The target is an AbiEi antitoxin C-terminal domain-containing protein from Agrococcus. The site was an arginine-rich surface where helices carrying an exposed tryptophan meet neighbouring loops.

Target sequence: MLSIAERSAMRLDGDLVDLADSARHVDRLVSPADRLRSLRLPLAPVHIVSGLAAAWIHGAAPLPRTIDVATLRHRRADVPAGCRALIRRIALDTCLVVDGVRVTSPRRTAVDLLADDPYDEVARAAIRLLVDDVREVRWAIPGSGRSRIERSIARLDALALPPISRP

The binder was a 120-residue nanobody that started as: QVQLQESGGGLVQAGGSLRLSCAASGSINSNTNFGWYRQAPGKEREFVAGILGDGSTDYADSVKGRFTISRDNDTVYLQMNSLKPEDTAVYYCAAVVQNPYDPDYFLEYWGQGTQVTVSS

Backbone model:
């Protein structure tokens, strides 16, 4: 699966992908499957790649130092060495299958990045690349009043504001 | 466990109006968020409007001022005024439903779509 930016350039209907020069000419990691395989981790269908690692697989972020992986059984022991265990229930309909391994969808990944720490410029840039308009993510954030979700909403509202053109 | 059924699509002349409905059934609640998306032939599916459980709304720039999303209980509406030929698309209703005991566990549901055709 191509990144959202790559899909936009292709028009996803089969047009030739107009990739960035470095990604196209020297980087054989143009597909989500290629990126996932490059990790050389023993990931299996029970695993769900999440967070900035998922964003990287979608082409929306640089490769993070830590590869967050959730599992269908919600146990640390199910996660391979070299990954950080994410104890979180993730609904499968918010995931894609990439090379036999589950990865959170671009929209779900954006929701997770809004909620998780660290919330830095890498995360913010990734969210903007994962979705065409950050405002469309708002309906996808669950409506419960827990502080994690309130934090996500506040972060999203700040991303949706127009850039300040003068002080 | 959630089913979304769109209705109200049809053929209308430019400048006209249509009201789409999305009937939601199953395990939904007042915190459920809804959205409308549309897809024209040969184009990507694009966001149109969203409405949250608290009633707040968002709109794509292309429809702002012409379209209004609203909700009455388990039915979500999209009032479309001043329709243009470029609004021709299949319109999809979507919902996000959460587990009240685990806010990270939420599901996305999509309807089958309803055709809107705006003739010039």
């Amino acid at each position: 699966m191509l990144s959202i930016a790559e899909r936009s350039a292709m028009r996803l209907d089969g047009d030739l992908v107009d990739l960035a020069d470095s990604a196209r000419h020297v980087d054989r990691l143009v597909s989500p499957a290629d990126r996932l395989r490059s990790l050389r981790l023993p990931l299996a269908p029970v695993h769900i790649v999440s967070g900035l690692a998922a964003a990287w697989i979608h082409g929306a972020a640089p490769l993070p130092r830590t590869i967050d992986v959730a599992t269908l059984r919600h146990r640390r022991a199910d996660v391979p060495a070299g990954c950080r265990a994410l104890i979180r229930r993730i609904a499968l309909d918010t995931c894609l299958v990439v090379d036999g391994v589950r990865v959170t969808s671009p929209r779900r990944t954006a929701v997770d990045l809004l909620a998780d720490d660290p919330y830095d410029e890498v995360a913010r840039a990734a969210i903007r690349l994962l979705v065409d308009d950050v405002r469309e993510v708002r309906w996808a954030i669950p409506g419960s009043g827990r502080s994690r979700i309130e934090r996500s909403i506040a972060r999203l509202d700040a991303l949706a504001l127009p850039p300040i053109s003068r002080p | 466990q959630v089913q979304l059924q769109e209705s109200g699509g049809g053929l209308v002349q430019a400048g006209g109006s249509l009201r789409l409905s999305c009937a939601a059934s199953g395990s939904i609640n007042s915190n459920t968020n809804f959205g409308w998306y549309r897809q024209a032939p040969g184009k990507e599916r694009e966001f149109v409007a969203g409405i949250l459980g608290d009633g707040s709304t968002d709109y794509a720039d292309s429809v702002k001022g012409r379209f209004t999303i609203s909700r009455d209980n388990d039915t979500v509406y999209l009032q479309m005024n001043s329709l243009k030929p470029e609004d021709t698309a299949v319109y999809y209703c979507a919902a996000v439903v959460q587990n009240p005991y685990d806010p990270d566990y939420f599901l996305e549901y999509w309807g089958q779509g309803t055709q809107v055709t705006v003739s010039s």

Every structure and outcome here came from a computer prediction, and none was measured. Numbering is sequential along each chain and follows no antibody scheme.

At the start, the binder's Asn33, Tyr37, Phe47, Leu52, Ala94, Val96 and Trp110 surrounded target Trp139, while CDR3 residues Asp104 to Glu108 ran along the target's Arg88 to Thr94 loop. Each round made changes to the best design so far, which I'll call the template.

Round 1 paired L52Y in CDR2 with V96Y in CDR3 and came out far behind in the prediction. Leu52 had rested against target Arg138 and Trp139, and Val96 against Trp139 and Ala140. The variant could not be placed reliably on the target, so its contacts were unknown. The larger rings may have crowded the tryptophan, though neither change was tested alone.

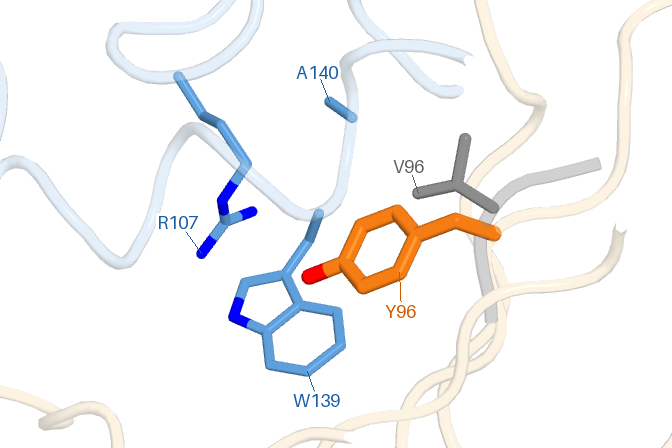
V96Y beside target Arg107, Trp139 and Ala140, with the old side chain in gray, the new one in orange and target residues in blue. Each close-up shows one of several predicted models, with close polar atoms joined by dashes; the text goes by what most predictions agree on, which may be fewer bonds.

In round 2, the CDR3 changes A95F and D104P were strongly disfavored by the calculation. Ala95 had only grazed target Trp139, but Asp104 had formed salt bridges with target Arg88 and Arg148 and a backbone hydrogen bond to Arg108. No dependable pose emerged. Proline removes both the charge and the backbone NH, while phenylalanine adds considerable bulk, so either could have been responsible.

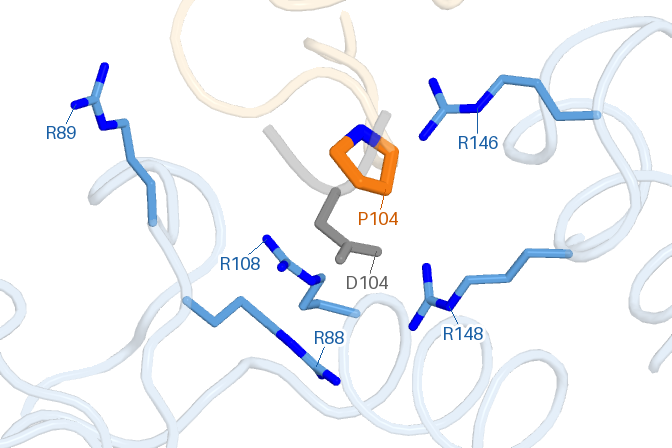
D104P with target Arg88, Arg108 and Arg148.

Round 3 combined Q98D and F106Q, also in CDR3, and finished far behind the template. Gln98 had hydrogen-bonded to the backbone of target Gly143 and Ser144, and Phe106 had nestled among target Thr94, Arg108, Val111 and Pro142. Without a trustworthy complex, the shorter, charged side chain and the missing ring were both suspects.

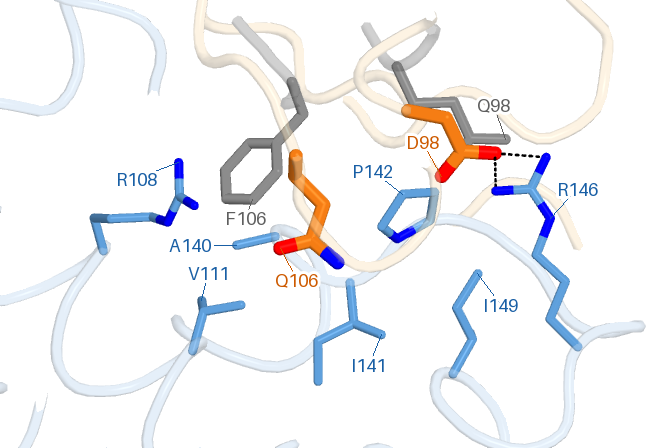
F106Q and Q98D with target Arg108, Val111 and Pro142.

Round 4 tried E108M in CDR3, which the calculation heavily disfavored. Glu108 had made a salt bridge with target Arg107 and a backbone hydrogen bond to Asp93. Methionine lost both and lay against target Thr94, Arg108 and Ala140, while binder Tyr37 picked up a hydrogen bond to Arg107. These were apparently poor substitutes for an acid on such a basic surface.

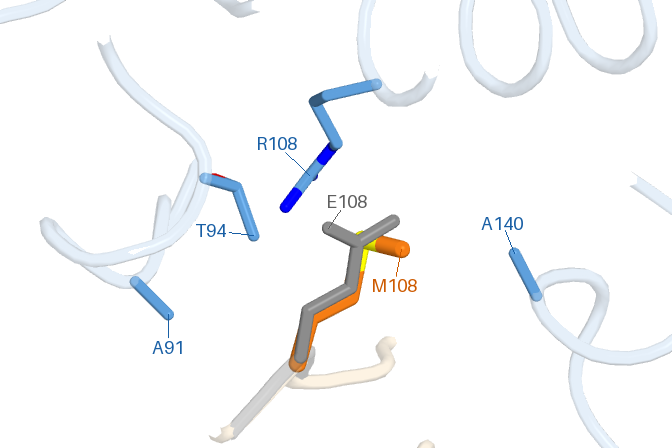
E108M with target Thr94, Arg108 and Ala140, the old binder overlaid on the new pose.

F106Q alone, in round 5, came out far behind in the prediction. It gave no credible pose, so this change sufficed for an outcome like round 3's, leaving the effect of Q98D unresolved. A flexible polar amide probably could not fill the space that the ring had occupied beside target Val111 and Pro142.

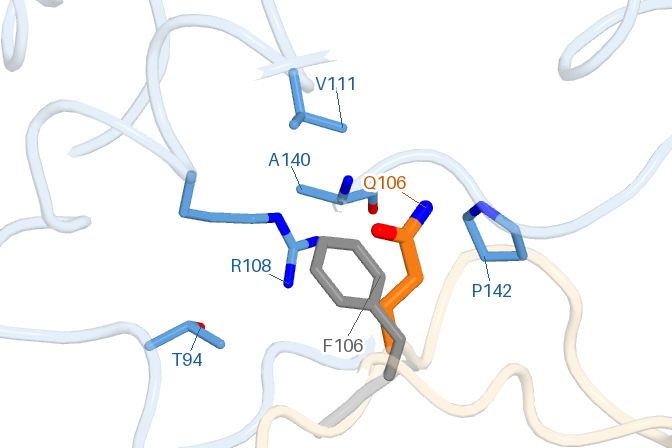
F106Q among target Thr94, Arg108, Val111 and Pro142.

Round 6 made the neighbouring change Y105R and was strongly disfavored. Tyr105 had lain across target Arg89, Ile90 and Ala91, whereas the arginine variant found no convincing placement. Losing that ring packing may have hurt, as may bringing a positive charge toward Arg89.

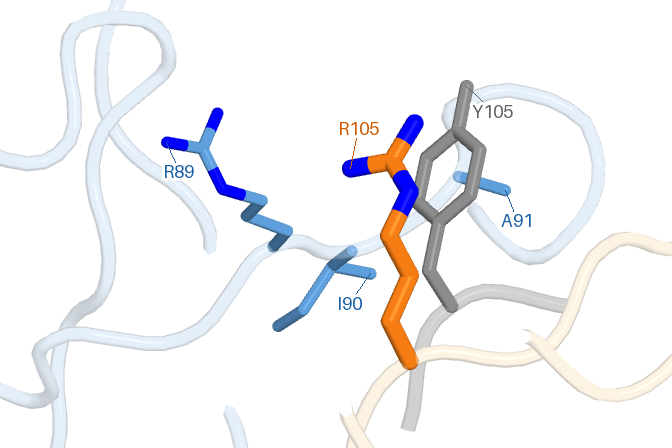
Y105R beside target Arg89, Ile90 and Ala91.

With Y105W, round 7 fell far behind the template. Again there was no reliable complex to inspect. Aromatic character alone was evidently insufficient, which suggests that the target's Arg89 to Ala91 stretch suited tyrosine's particular size and shape.

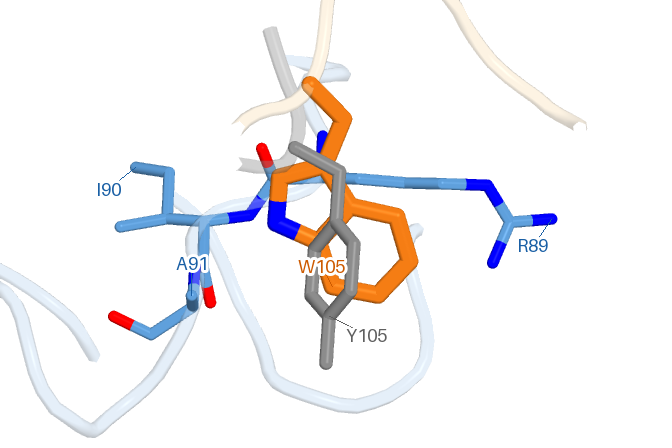
Y105W beside target Arg89, Ile90 and Ala91.

Round 8 brought Y105D together with E108Q, and the calculation disfavored the pair by a wide margin. The changes removed the ring lying on the target loop and the charge that had paired with target Arg107. The pose was too uncertain to divide the blame, but an acid at position 105 offered no rescue, despite the nearby target arginines.

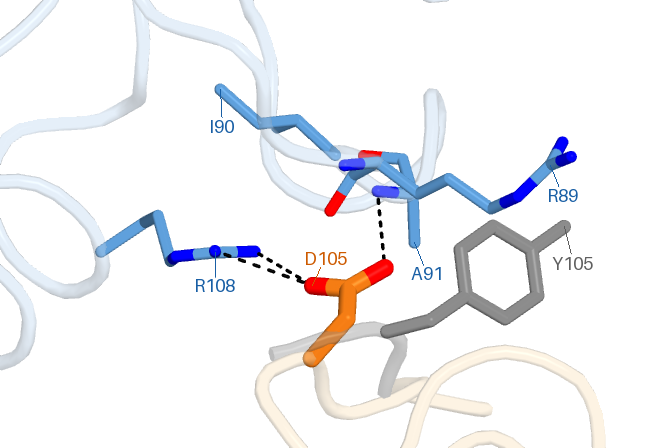
Y105D with target Arg89, Ile90, Ala91 and Arg108.

Round 9 introduced L52R and Y59W in CDR2 and came out far ahead in the prediction. Where leucine had simply leaned on target Arg138 and Trp139, Arg52 hydrogen-bonded to the backbone of Arg138, Ile141 and Gly143 and touched Ile153. Arginine's long reach and multiple donors suit exposed backbone carbonyls, which plausibly outweighed the like charge of Arg138 close by.

Trp59 only brushed target Arg135, where tyrosine had made no lasting contact. Elsewhere, binder Tyr37 and Ser56 gained hydrogen bonds to target Arg107 and Arg138 respectively, and Gln98 let go of target Ser144. The contacts pointed to Arg52, but its effect was not isolated. Both changes entered the template.

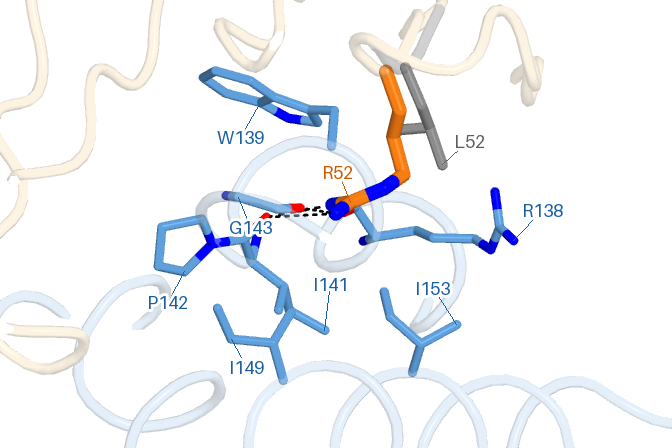
L52R with target Arg138, Ile141, Gly143 and Ile153.

In round 10, S56Q in CDR2 and Y101D in CDR3 came out about level with the new template and were not kept. Gln56 lost serine's hydrogen bond to target Arg138, suggesting that this bond mattered little. Neither side chain at position 101 engaged the target consistently.

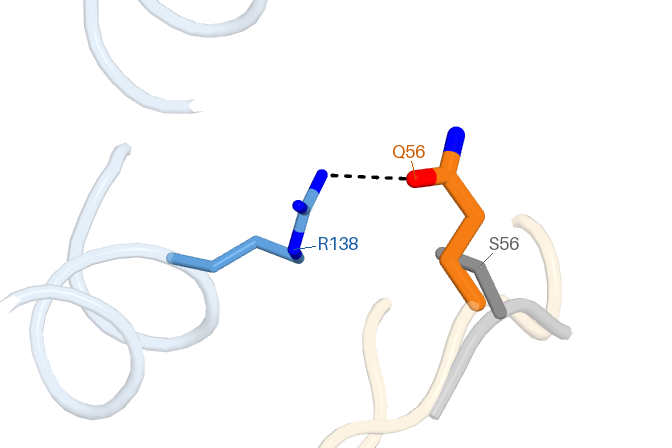
S56Q next to target Arg138.

Round 11 combined G35S in CDR1 with R52W and was heavily disfavored. Trp52 lay against target Arg138 and Trp139 and kept a hydrogen bond to the Arg138 backbone, but those to Ile141 and Gly143 disappeared. Ser35 pressed against Trp139, which glycine had scarcely reached. The result fitted a need for arginine's backbone bonds, although crowding by the serine could also have contributed.

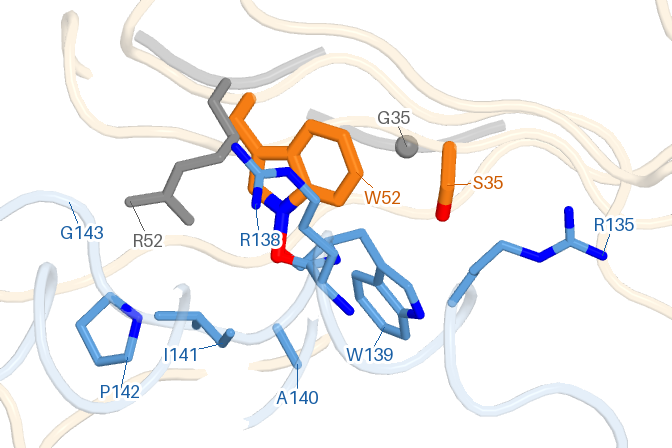
R52W and G35S with target Arg138, Trp139, Ile141 and Gly143.

F34Y in CDR1 and D104E, in round 12, were neither favored nor disfavored, and the template stayed. Position 34 hardly met target Trp139 with either ring. Glu104 preserved the salt bridges to target Arg88 and Arg148 without the backbone bond to Arg108, so charge seemed more important here than exact length.

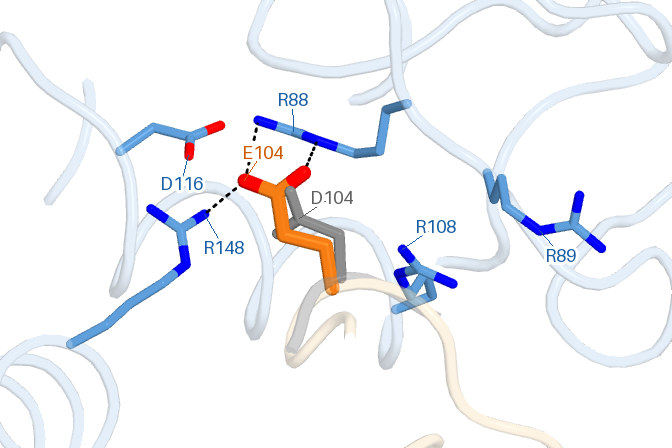
D104E with target Arg88, Arg108 and Arg148.

Round 13 made the CDR3 changes N99Y and P103V and finished roughly even with the template. Tyr99 lost asparagine's faint contact with target Arg89, while Val103 settled against target Arg148, which proline had only skimmed. Both positions looked peripheral, and neither change was carried forward.

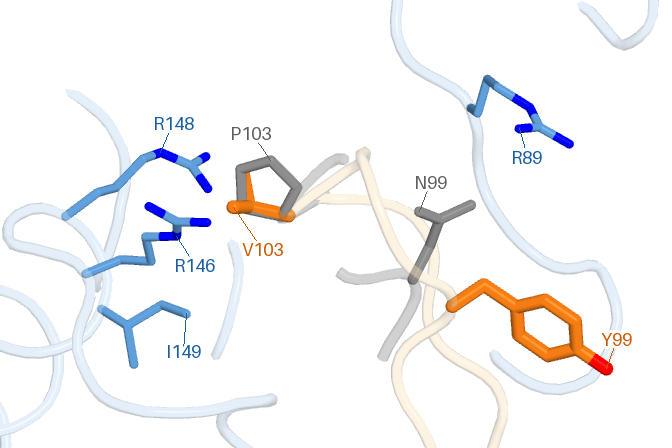
P103V and N99Y with target Arg89, Arg146, Arg148 and Ile149.

Round 14 tested Q98S in CDR3, and the calculation favored it. In the template, Gln98 had rested on target Pro142. Serine instead hydrogen-bonded to the Gly143 backbone and fitted against Gly143 and Ser144, so a short polar side chain probably let this target loop sit more snugly. Binder Pro103 gained contact with Ser144, while Arg52 gave up its bond to Gly143 and packed against Ile141. Q98S joined the template.

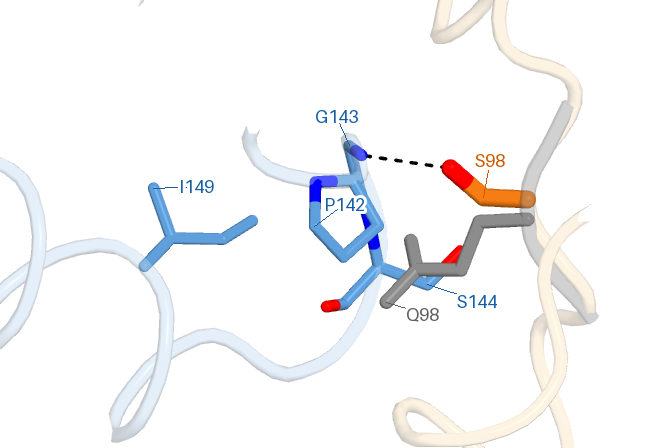
Q98S with target Pro142, Gly143 and Ser144.

In round 15, the CDR3 change L107H came out ahead in the prediction. Histidine retained leucine's packing against target Ala91 and Asp93 and added a hydrogen bond to Asp93. A polar ring was likely a better neighbour for that carboxylate than a purely greasy side chain. Binder Asn31 also gained a hydrogen bond to the backbone of target Gly143, and the change was kept.

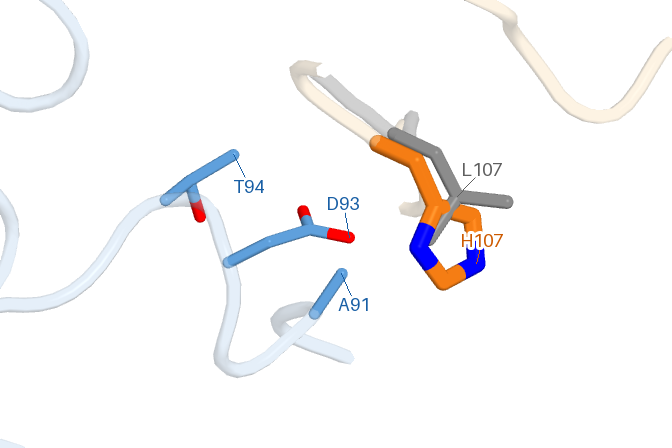
L107H with target Ala91, Asp93 and Thr94.

Round 16 tried P103D, which ended about level with the template and was not adopted. Pro103 had sat against target Ser144 and Gly145, whereas aspartate contacted Arg146, Arg148 and Ile149 and formed a salt bridge with Arg146. Meanwhile, binder Asn31, Arg52 and Ser98 lost hydrogen bonds to the target backbone at Pro142 and Gly143, which may have cancelled the gain.

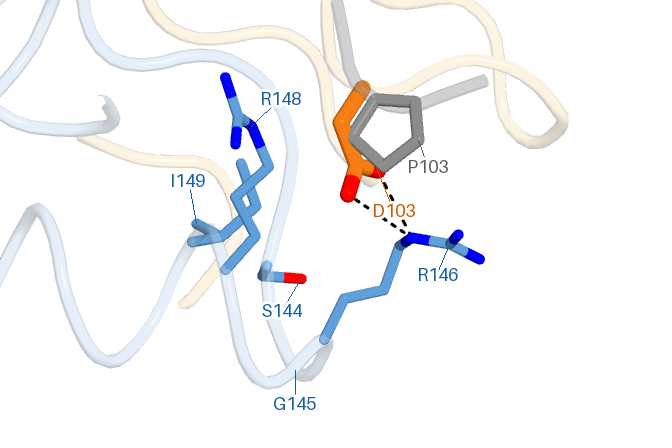
P103D with target Ser144, Gly145, Arg146 and Arg148.

The best design overall carried L52R, Y59W, Q98S and L107H. It came out far ahead of the start, with a confidently predicted interface.

Final sequence: QVQLQESGGGLVQAGGSLRLSCAASGSINSNTNFGWYRQAPGKEREFVAGIRGDGSTDWADSVKGRFTISRDNDTVYLQMNSLKPEDTAVYYCAAVVSNPYDPDYFHEYWGQGTQVTVSS

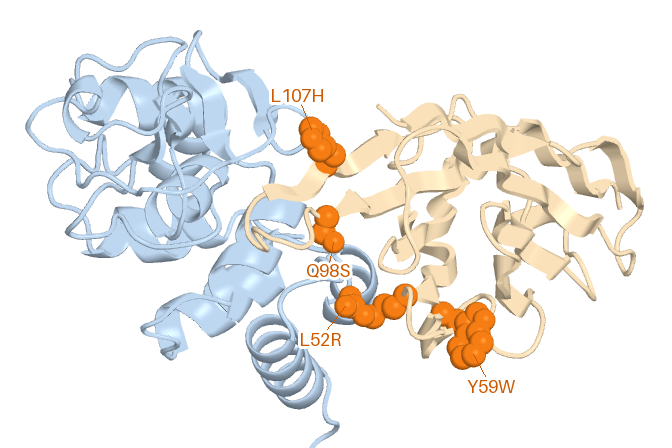
The whole final complex, with the target in pale blue, the binder in pale orange and the changed side chains as orange spheres.

For this target, the predictions favored a close-fitting cradle around Trp139, built from binder Asn33, Tyr37, Phe47, Ala94 and Val96. They also favored hydrogen-bond donors for the target backbone from Arg138 to Ser144, with a long arginine at binder position 52 (tested only alongside Trp59) and a short serine at 98. Along CDR3, they preferred tyrosine at 105, phenylalanine at 106 and histidine at 107 beside target Asp93. Acids suited the target's arginines, with either aspartate or glutamate at 104 facing Arg88 and Arg148, and glutamate at 108 facing Arg107.

The calculations argued against replacing the rings at 105 and 106 or removing the charge at 108. From paired changes only, they also argued against proline at 104 and bulky aromatics at 52, 95 or 96. An extra salt bridge at the edge brought no predicted benefit when it came at the cost of hydrogen bonds to the target backbone.